# Fitting a helical minibinder to a cyclic nucleotide-binding domain

How do you cover a protein surface that is greasy in some places and charged in others? Hydrophobic patches call for close-fitting nonpolar side chains, while the polar groups beside them need a partner or continued access to water. That was the problem posed by this site, a stretch of helices, strands and loops on a cyclic nucleotide-binding domain-containing protein from an unclassified Chloroflexota bacterium.

Target sequence: MDNLAESLKQVPLLGALSTEQLQMLARLATIKNFGKGKKIIQQGEPGAGLFVILDGTVEVTVKPNPTASEIKITTLSQGDFFGEMALIDGFPRSATITALSETRVVELGRWVFLDAMRREPSIGVALVPILTRRIRELEQYRHQHQAEYTAS

The starting design was a three-helix minibinder of 70 residues: QFLSKEEREALIEILYDKLEERLSSSSDEAVKAYVEEIARALARAVASSNSGEDSEVTTEILIKLLIMFI

Predicted structure:
Amino acid sequence: MDNLAESLKQVPLLGALSTEQLQMLARLATIKNFGKGKKIIQQGEPGAGLFVILDGTVEVTVKPNPTASEIKITTLSQGDFFGEMALIDGFPRSATITALSETRVVELGRWVFLDAMRREPSIGVALVPILTRRIRELEQYRHQHQAEYTAS
Amino acid sequence: QFLSKEEREALIEILYDKLEERLSSSSDEAVKAYVEEIARALARAVASSNSGEDSEVTTEILIKLLIMFI
């Protein structure tokens, strides 16, 4: 239980939540196992939740269009997460996630999260500043690695 | 994590499509504001790529944006 809440805390969207709020979400989350070669998420399927990797490695791939070859985008491993926008909007998955090894994940479902927000509205209130901060962090990362860009 | 120029352009198109879909479909103002901020970050990453600057940094930003939409 403590490990699940700590795993969820690593997701920036959830990072401002109190320990009690994270423990509530952790009680609603499920652990799933995927064998090597199994798809955890398939591109185009409805967004049903967020995942945090507890152990193992996965590959992120994307098909730009139905006739294109898959592009290998990156790999993710222990402590990484994906699919946080699915908690918010539930739109179709933008990539395929395939286990490269025996992989354990925590899944926090969208409906479970939305129900938790109805019961504890302070969760929803915390989302706005977190979302804004995520964007600022991406812009700061770009500035740090592309030398000093003054806005032009 | 190296993507070819063609793969990077494909990823950019996917991201724009996902952003447009959300902006046209969402009625929640907080979600729309968030998606608009992501769109600005994407546009800036694209502008950096077009100027011939560090493509590795641009690629990492594009990947981080994609992971948010997975």

Each round applied mutations to the running best and compared the result with it. All structures and binding effects here were computed, not measured, and may be mistaken.

## Round 1: L11->H and I38->Y

Both mutations replaced aliphatic binder residues with more polar rings. L11, in helix 1, grazed target I73, and I38, in helix 2, rested on target I135.

The variant scored far below the starting design and was dropped. The model could not place it reliably on the target. The rings may have disturbed hydrophobic packing, though either could have been responsible.

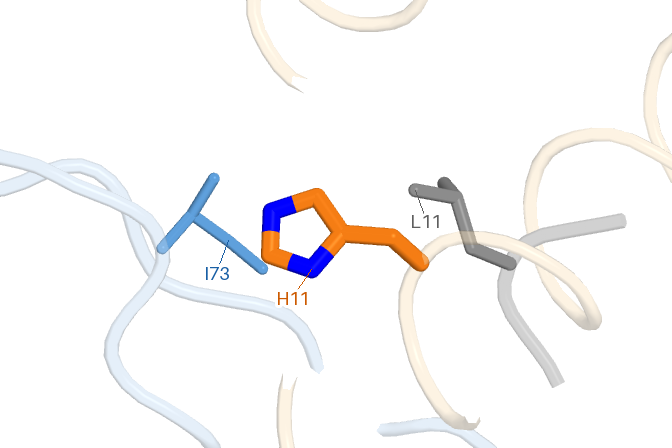
L11->H near target I73, with the old side chain in gray, the new one in orange and target residues in blue. Only one of the repeated predictions is pictured each time, with dashes for its possible hydrogen bonds; the text counts only contacts that most of the models share.

## Round 2: T58->D and L65->Q

In the binder's third helix, T58 had no consistent partner, while L65 lay against target L138.

By the model, this pair was far less likely to bind, and the start remained the running best. No dependable pose emerged. Glutamine is a poor match for a leucine surface, and aspartate tends to weaken helices, so both are plausible culprits.

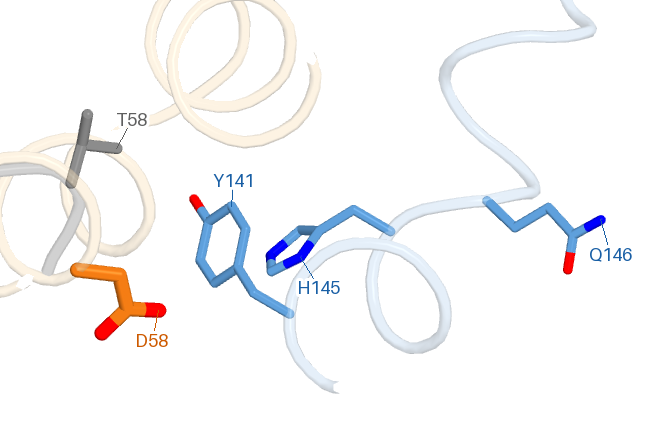
T58->D with target Y141, H145 and Q146.

## Round 3: K64->L and F69->M

Binder K64 leaned on target L138 and Y141. F69 touched target M85 and made a backbone hydrogen bond with S94.

Predicted binding hardly moved, and neither mutation was kept. L64 found no regular partner, while M69 lost M85 but preserved the S94 bond. A backbone bond can survive a change of side chain, which may explain some of the tolerance.

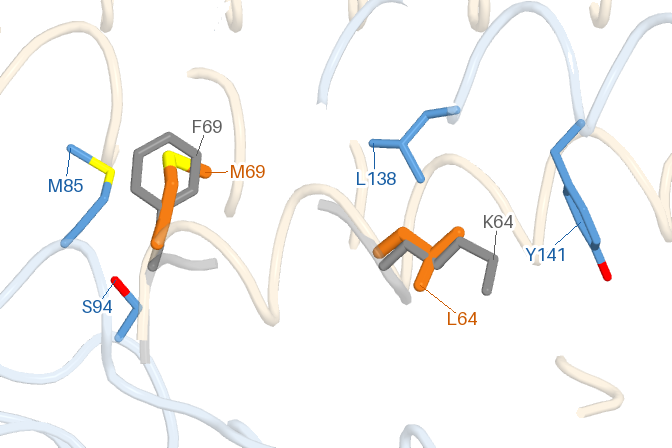
F69->M and K64->L with target M85, S94, L138 and Y141.

## Round 4: R22->N and I63->V

R22, in helix 1, formed a salt bridge with target D89 and lay against F91. Binder I63, in helix 3, covered target I73 and T74.

The result scored level with the running best and was set aside. N22 hydrogen-bonded to D89 and still reached F91, and V63 kept its predecessor's partners. The shorter side chains apparently did much the same jobs.

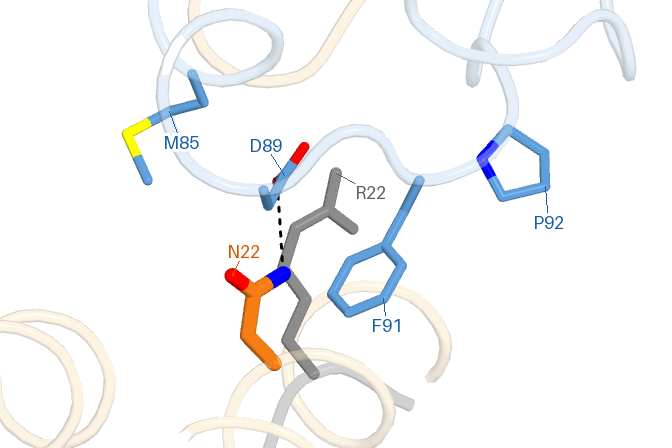
R22->N with target M85, D89, F91 and P92.

## Round 5: A41->V and R44->L

Both binder positions sit in helix 2. A41 brushed target E139, while R44 formed a salt bridge with E139 but also lay close to the positively charged R142.

Together, the mutations were predicted to boost binding, and the variant became the running best. L44 settled against target R142, H145 and Y149, and V41 lightly touched L138, Y141 and R142. Removing charge repulsion and adding nonpolar surface may have outweighed the lost salt bridge. Even a charged target residue such as arginine offers a hydrocarbon stem to lean on.

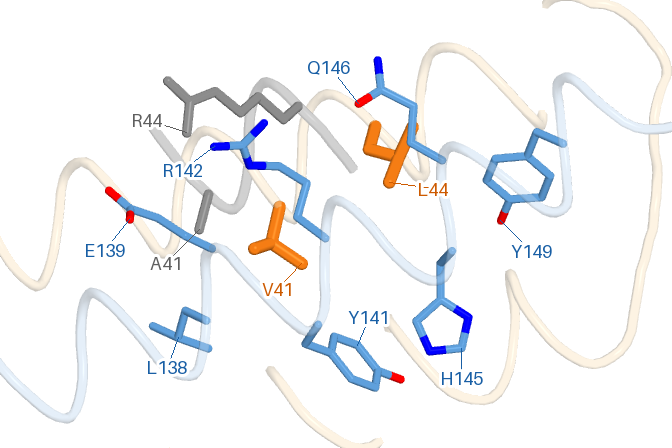
R44->L and A41->V with target L138, E139, Y141, R142, H145, Q146 and Y149.

## Round 6: E7->K and E37->A

Binder E7, in helix 1, touched target I71. E37, in helix 2, lay along target I135, L138 and the like-charged E139, and formed a salt bridge with R142.

This variant fell far below the running best in the predictions and was discarded. Its placement was too uncertain to read contacts from. Alanine cannot make the R142 bridge, a possible cause, but the charge reversal at position 7 could also have mattered.

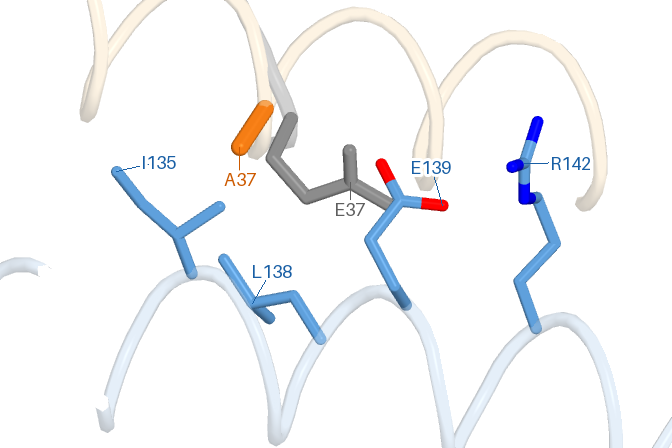
E37->A with target I135, L138, E139 and R142.

## Round 7: E7->L and E53->S

These mutations removed two binder acids: E7, against target I71, and E53, in a loop just within reach of target Y149.

The model judged the variant less likely to bind, so both glutamates stayed. L7 only skimmed target I71 and K72, and S53 had no lasting contact. Leucine seemingly gained little from its hydrophobic neighbor, and losing negative charge may have carried a cost.

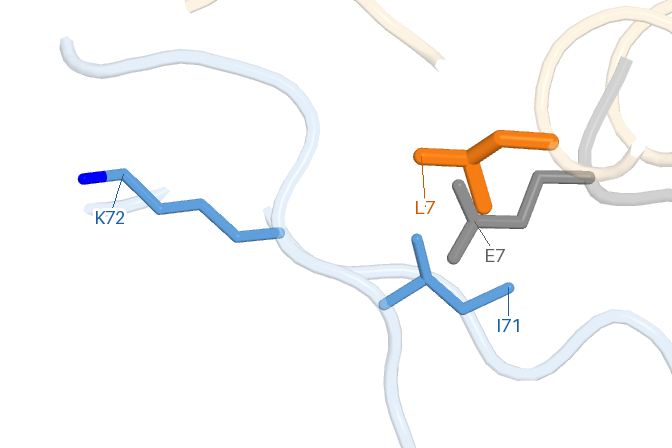
E7->L with target I71 and K72.

## Round 8: S48->Q and K64->M

Binder S48, in helix 2, touched target Y149. K64 no longer had a steady partner in the running best.

The pair scored below that design and went no further. Q48 met target Q146 instead of Y149, and M64 reached L138. These contacts offer no clear explanation for the decline.

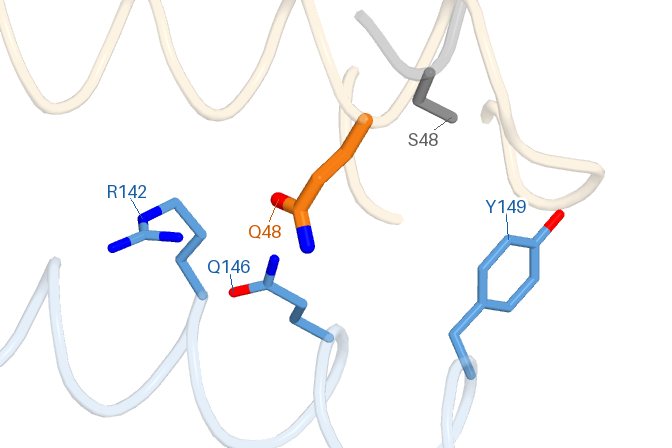
S48->Q with target R142, Q146 and Y149.

## Round 9: L3->I and E37->K

L3, near the binder's N-terminus, grazed target I71 and K72. E37 sat between target E139 and R142, bridging to the latter.

The mutations were predicted to diminish binding and were not retained. I3 touched target I73, while K37 kept only I135 and formed no bridge with E139. As with alanine in round 6, losing the R142 bridge accompanied a decline, which suggests the acid was useful, although neither round isolated it.

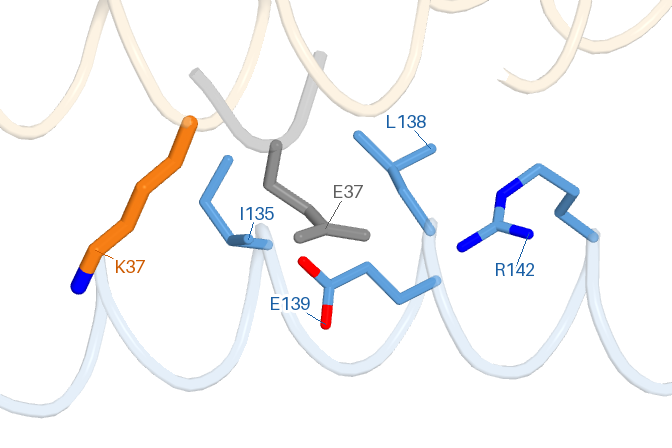
E37->K with target I135, L138, E139 and R142.

## Round 10: L11->M and A30->E

Binder L11 made glancing contact with target I73, as did A30, in helix 2, with target L131.

The variant was much less likely to bind, by the model, and was rejected. Yet M11 sat against I73, and E30 reached target V128. A charge beside hydrophobic residues may have been costly. Alternatively, since both replacements of L11 accompanied steep drops, that leucine may support the binder's own fold.

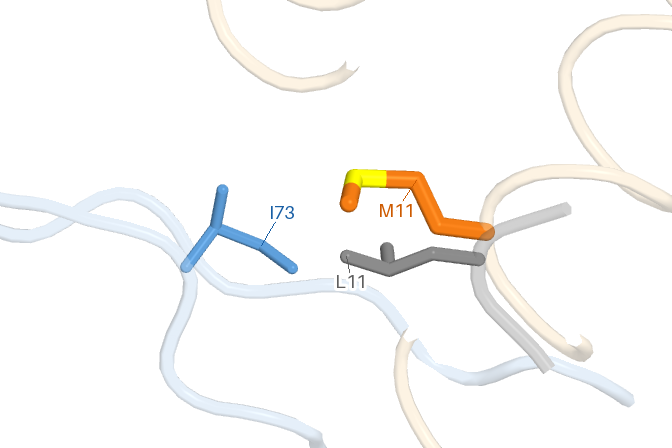
L11->M with target I73.

## Round 11: K18->E and E60->G

Binder K18, in helix 1, rested on target S94. Binder E60, in helix 3, just reached target Y141.

The score was essentially unchanged, and so the running best stood. E18 still touched S94, and G60 stayed marginally in contact with Y141. Neither original charge appeared essential.

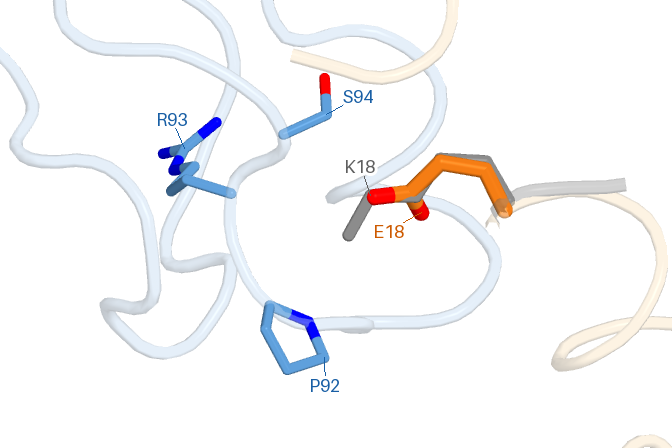
K18->E with target P92, R93 and S94.

## Round 12: E60->L and L66->V

In helix 3, binder E60 skimmed target Y141, while L66 spanned the target's strand residues V62 and I73.

Predicted binding diminished, and the pair was abandoned. L60 made fuller contact with Y141. V66 kept I73 and gained a backbone bond to target S94, but lost V62, as did binder I14. Valine may have been too short to fill this hydrophobic patch.

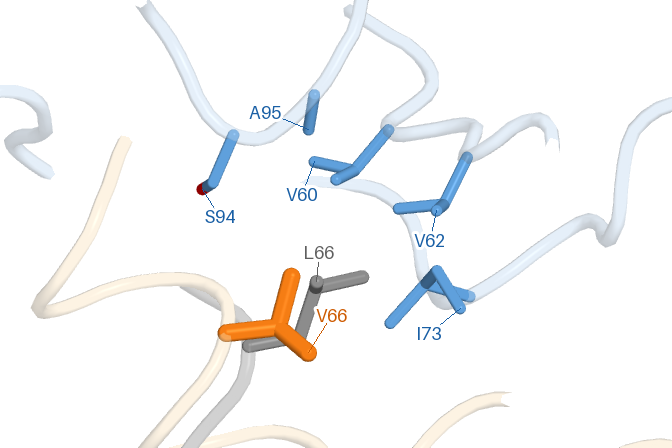
L66->V with target V60, V62, I73, S94 and A95.

## Round 13: E53->R and V57->I

Binder E53 lay at the fringe of target Y149, and V57, in helix 3, sat against target H145.

This combination scored below the running best and was not adopted. R53 found no stable partner, and I57 simply kept H145. The contacts explain little, though both replacements of E53 accompanied a decline, hinting at a role for its charge.

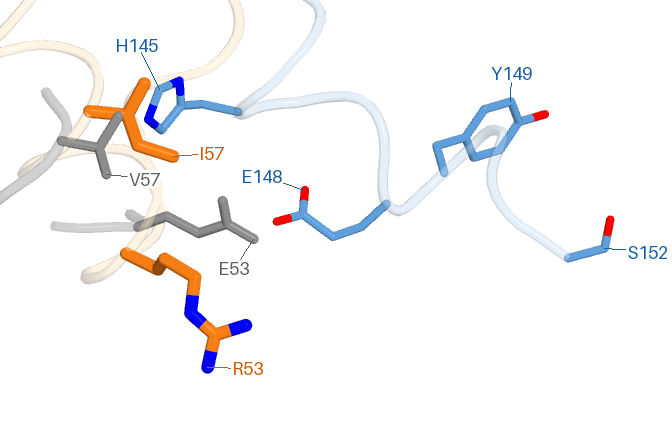
V57->I and E53->R with target H145, E148, Y149 and S152.

## Round 14: I14->W and V31->L

Both mutations enlarged hydrophobic binder residues. I14, in helix 1, touched target V62, and V31, in helix 2, touched target I88.

The model rated binding less likely, leaving the running best in place. W14 spread across target V62, P64 and S94, binder K18 lost S94, and L31 kept I88. Either larger side chain may have crowded its neighbors, despite the wider coverage.

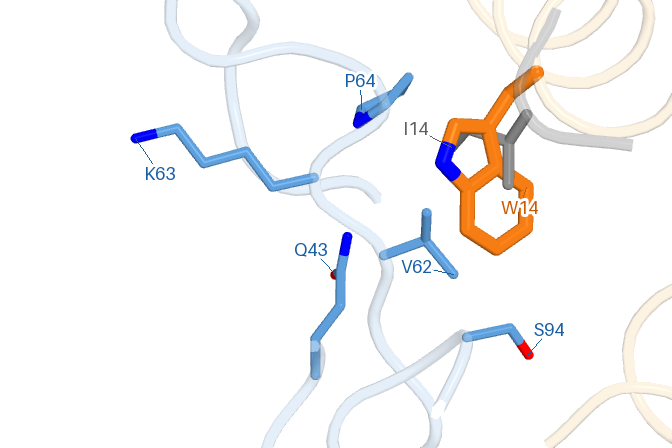
I14->W with target Q43, V62, K63, P64 and S94.

## Round 15: S26->T and F69->M

S26, in a binder loop, had no regular target contact. F69 lay on target M85, with its backbone bond to S94.

The variant scored above the running best and replaced it. T26 remained without a partner, M69 kept both interactions, and binder R22 gained contact with M85. Flexible methionine may have eased packing there. However, F69->M brought no gain in round 3, with a different companion mutation and parent, so the credit is uncertain.

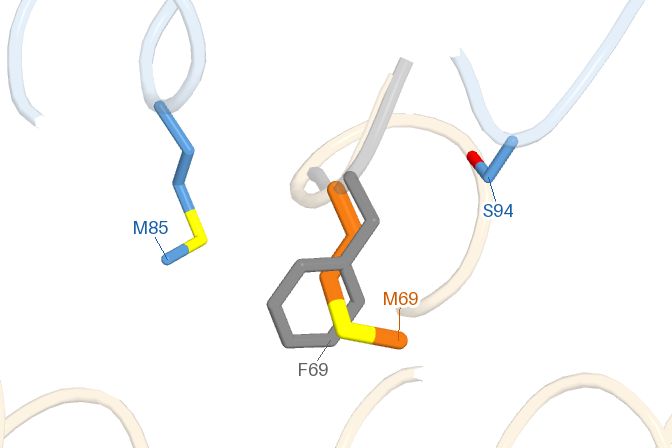
F69->M with target M85 and S94.

## Round 16: I14->Y and S51->K

Binder I14 lay against target V62 and P64. S51, at the end of helix 2, brushed target Y149.

By the model, the pair was more likely to bind, and it was carried forward as the running best. Y14 kept both partners, added S94, and hydrogen-bonded to target Q43 and the S94 backbone. K51 lay along Y149 and hydrogen-bonded to target S152. Tyrosine plausibly suited this spot by combining a ring with polar bonds that tryptophan had not made, though K51 may have contributed.

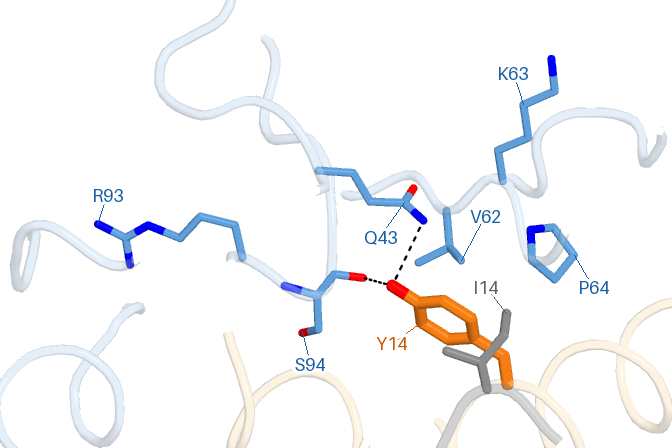
I14->Y with target Q43, V62, K63, P64, R93 and S94.

## Round 17: A33->M and I38->R

In helix 2, binder A33 grazed target I135, and I38 now rested on target M85.

The prediction was about the same, and the mutations were left behind. M33 reached target T132, R38 touched I135, and binder Y34 shifted from R134, I135 and L138 toward L131. Gains and losses may have cancelled. Arginine's flexible stem might fit where round 1's rigid tyrosine could not, or that earlier drop may have come from position 11.

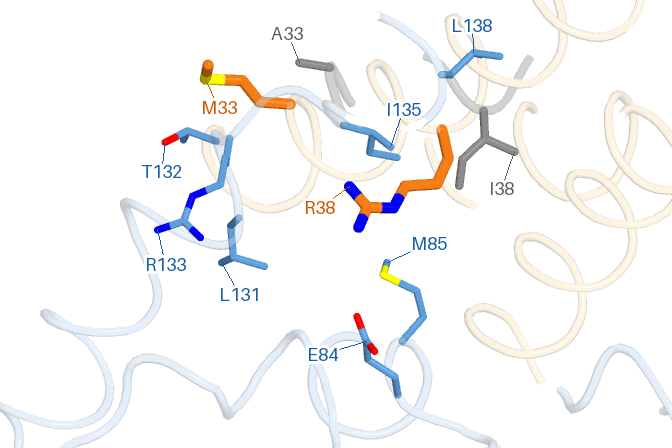
I38->R and A33->M with target E84, M85, L131, T132, R133, I135 and L138.

## Round 18: Q1->E and K51->H

Binder Q1 touched target I73 and T74, while K51 engaged target Y149 and S152.

The variant scored on a par with the running best and was not kept. E1 only brushed I73, and H51 lost its steady contacts. Shedding the lysine's interactions at little apparent cost suggests, without proving, that Y14 supplied more of round 16's gain.

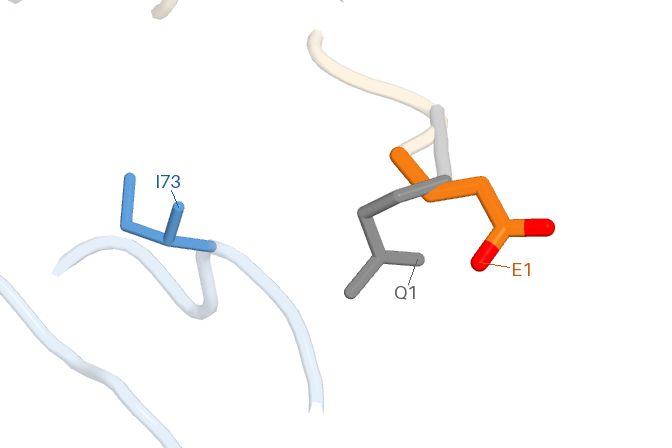
Q1->E near target I73, with the old binder overlaid on the new pose.

## What this target wants from a binder

The best design came from round 16 and carried I14->Y, S26->T, A41->V, R44->L, S51->K and F69->M. It scored far above the start, with a confidently predicted interface.

Final sequence: QFLSKEEREALIEYLYDKLEERLSSTSDEAVKAYVEEIARVLALAVASSNKGEDSEVTTEILIKLLIMMI

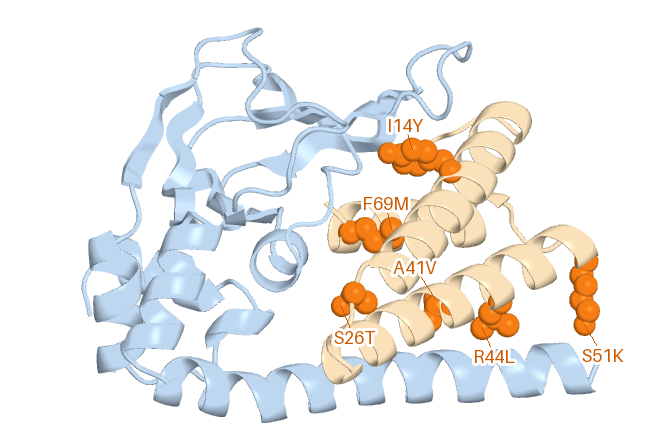
The final complex, with the target in pale blue, the binder in pale orange and side chains that differ from the start as orange spheres.

Along the target's helical face, the predictions favor nonpolar binder residues: V41 against L138 and Y141, L44 against R142 and H145, and M68 against L138. Binder Y34 adds a ring across M85, I135 and L138, with a hydrogen bond to R134. Target R142 appears best served by an acid at binder position 37 and an uncharged residue at 44.

On the strands and loops, they favor a tyrosine at binder position 14, covering target V62 and P64 while bonding to Q43 and S94. Aliphatic residues at binder positions 63, 66 and 70 cover target I73, V62 and F82, and the backbone of M69 and I70 bonds to S94. Position 22 can meet target D89 with either a charge or a hydrogen bond.

Because mutations came in pairs, the warnings are tentative. The predictions favor keeping binder L11, L65 and L66 and the glutamates at 7, 37 and 53, and avoiding an acid at 30. They also discourage adding bulk merely to touch more of the target, since several variants gained contacts and still scored lower.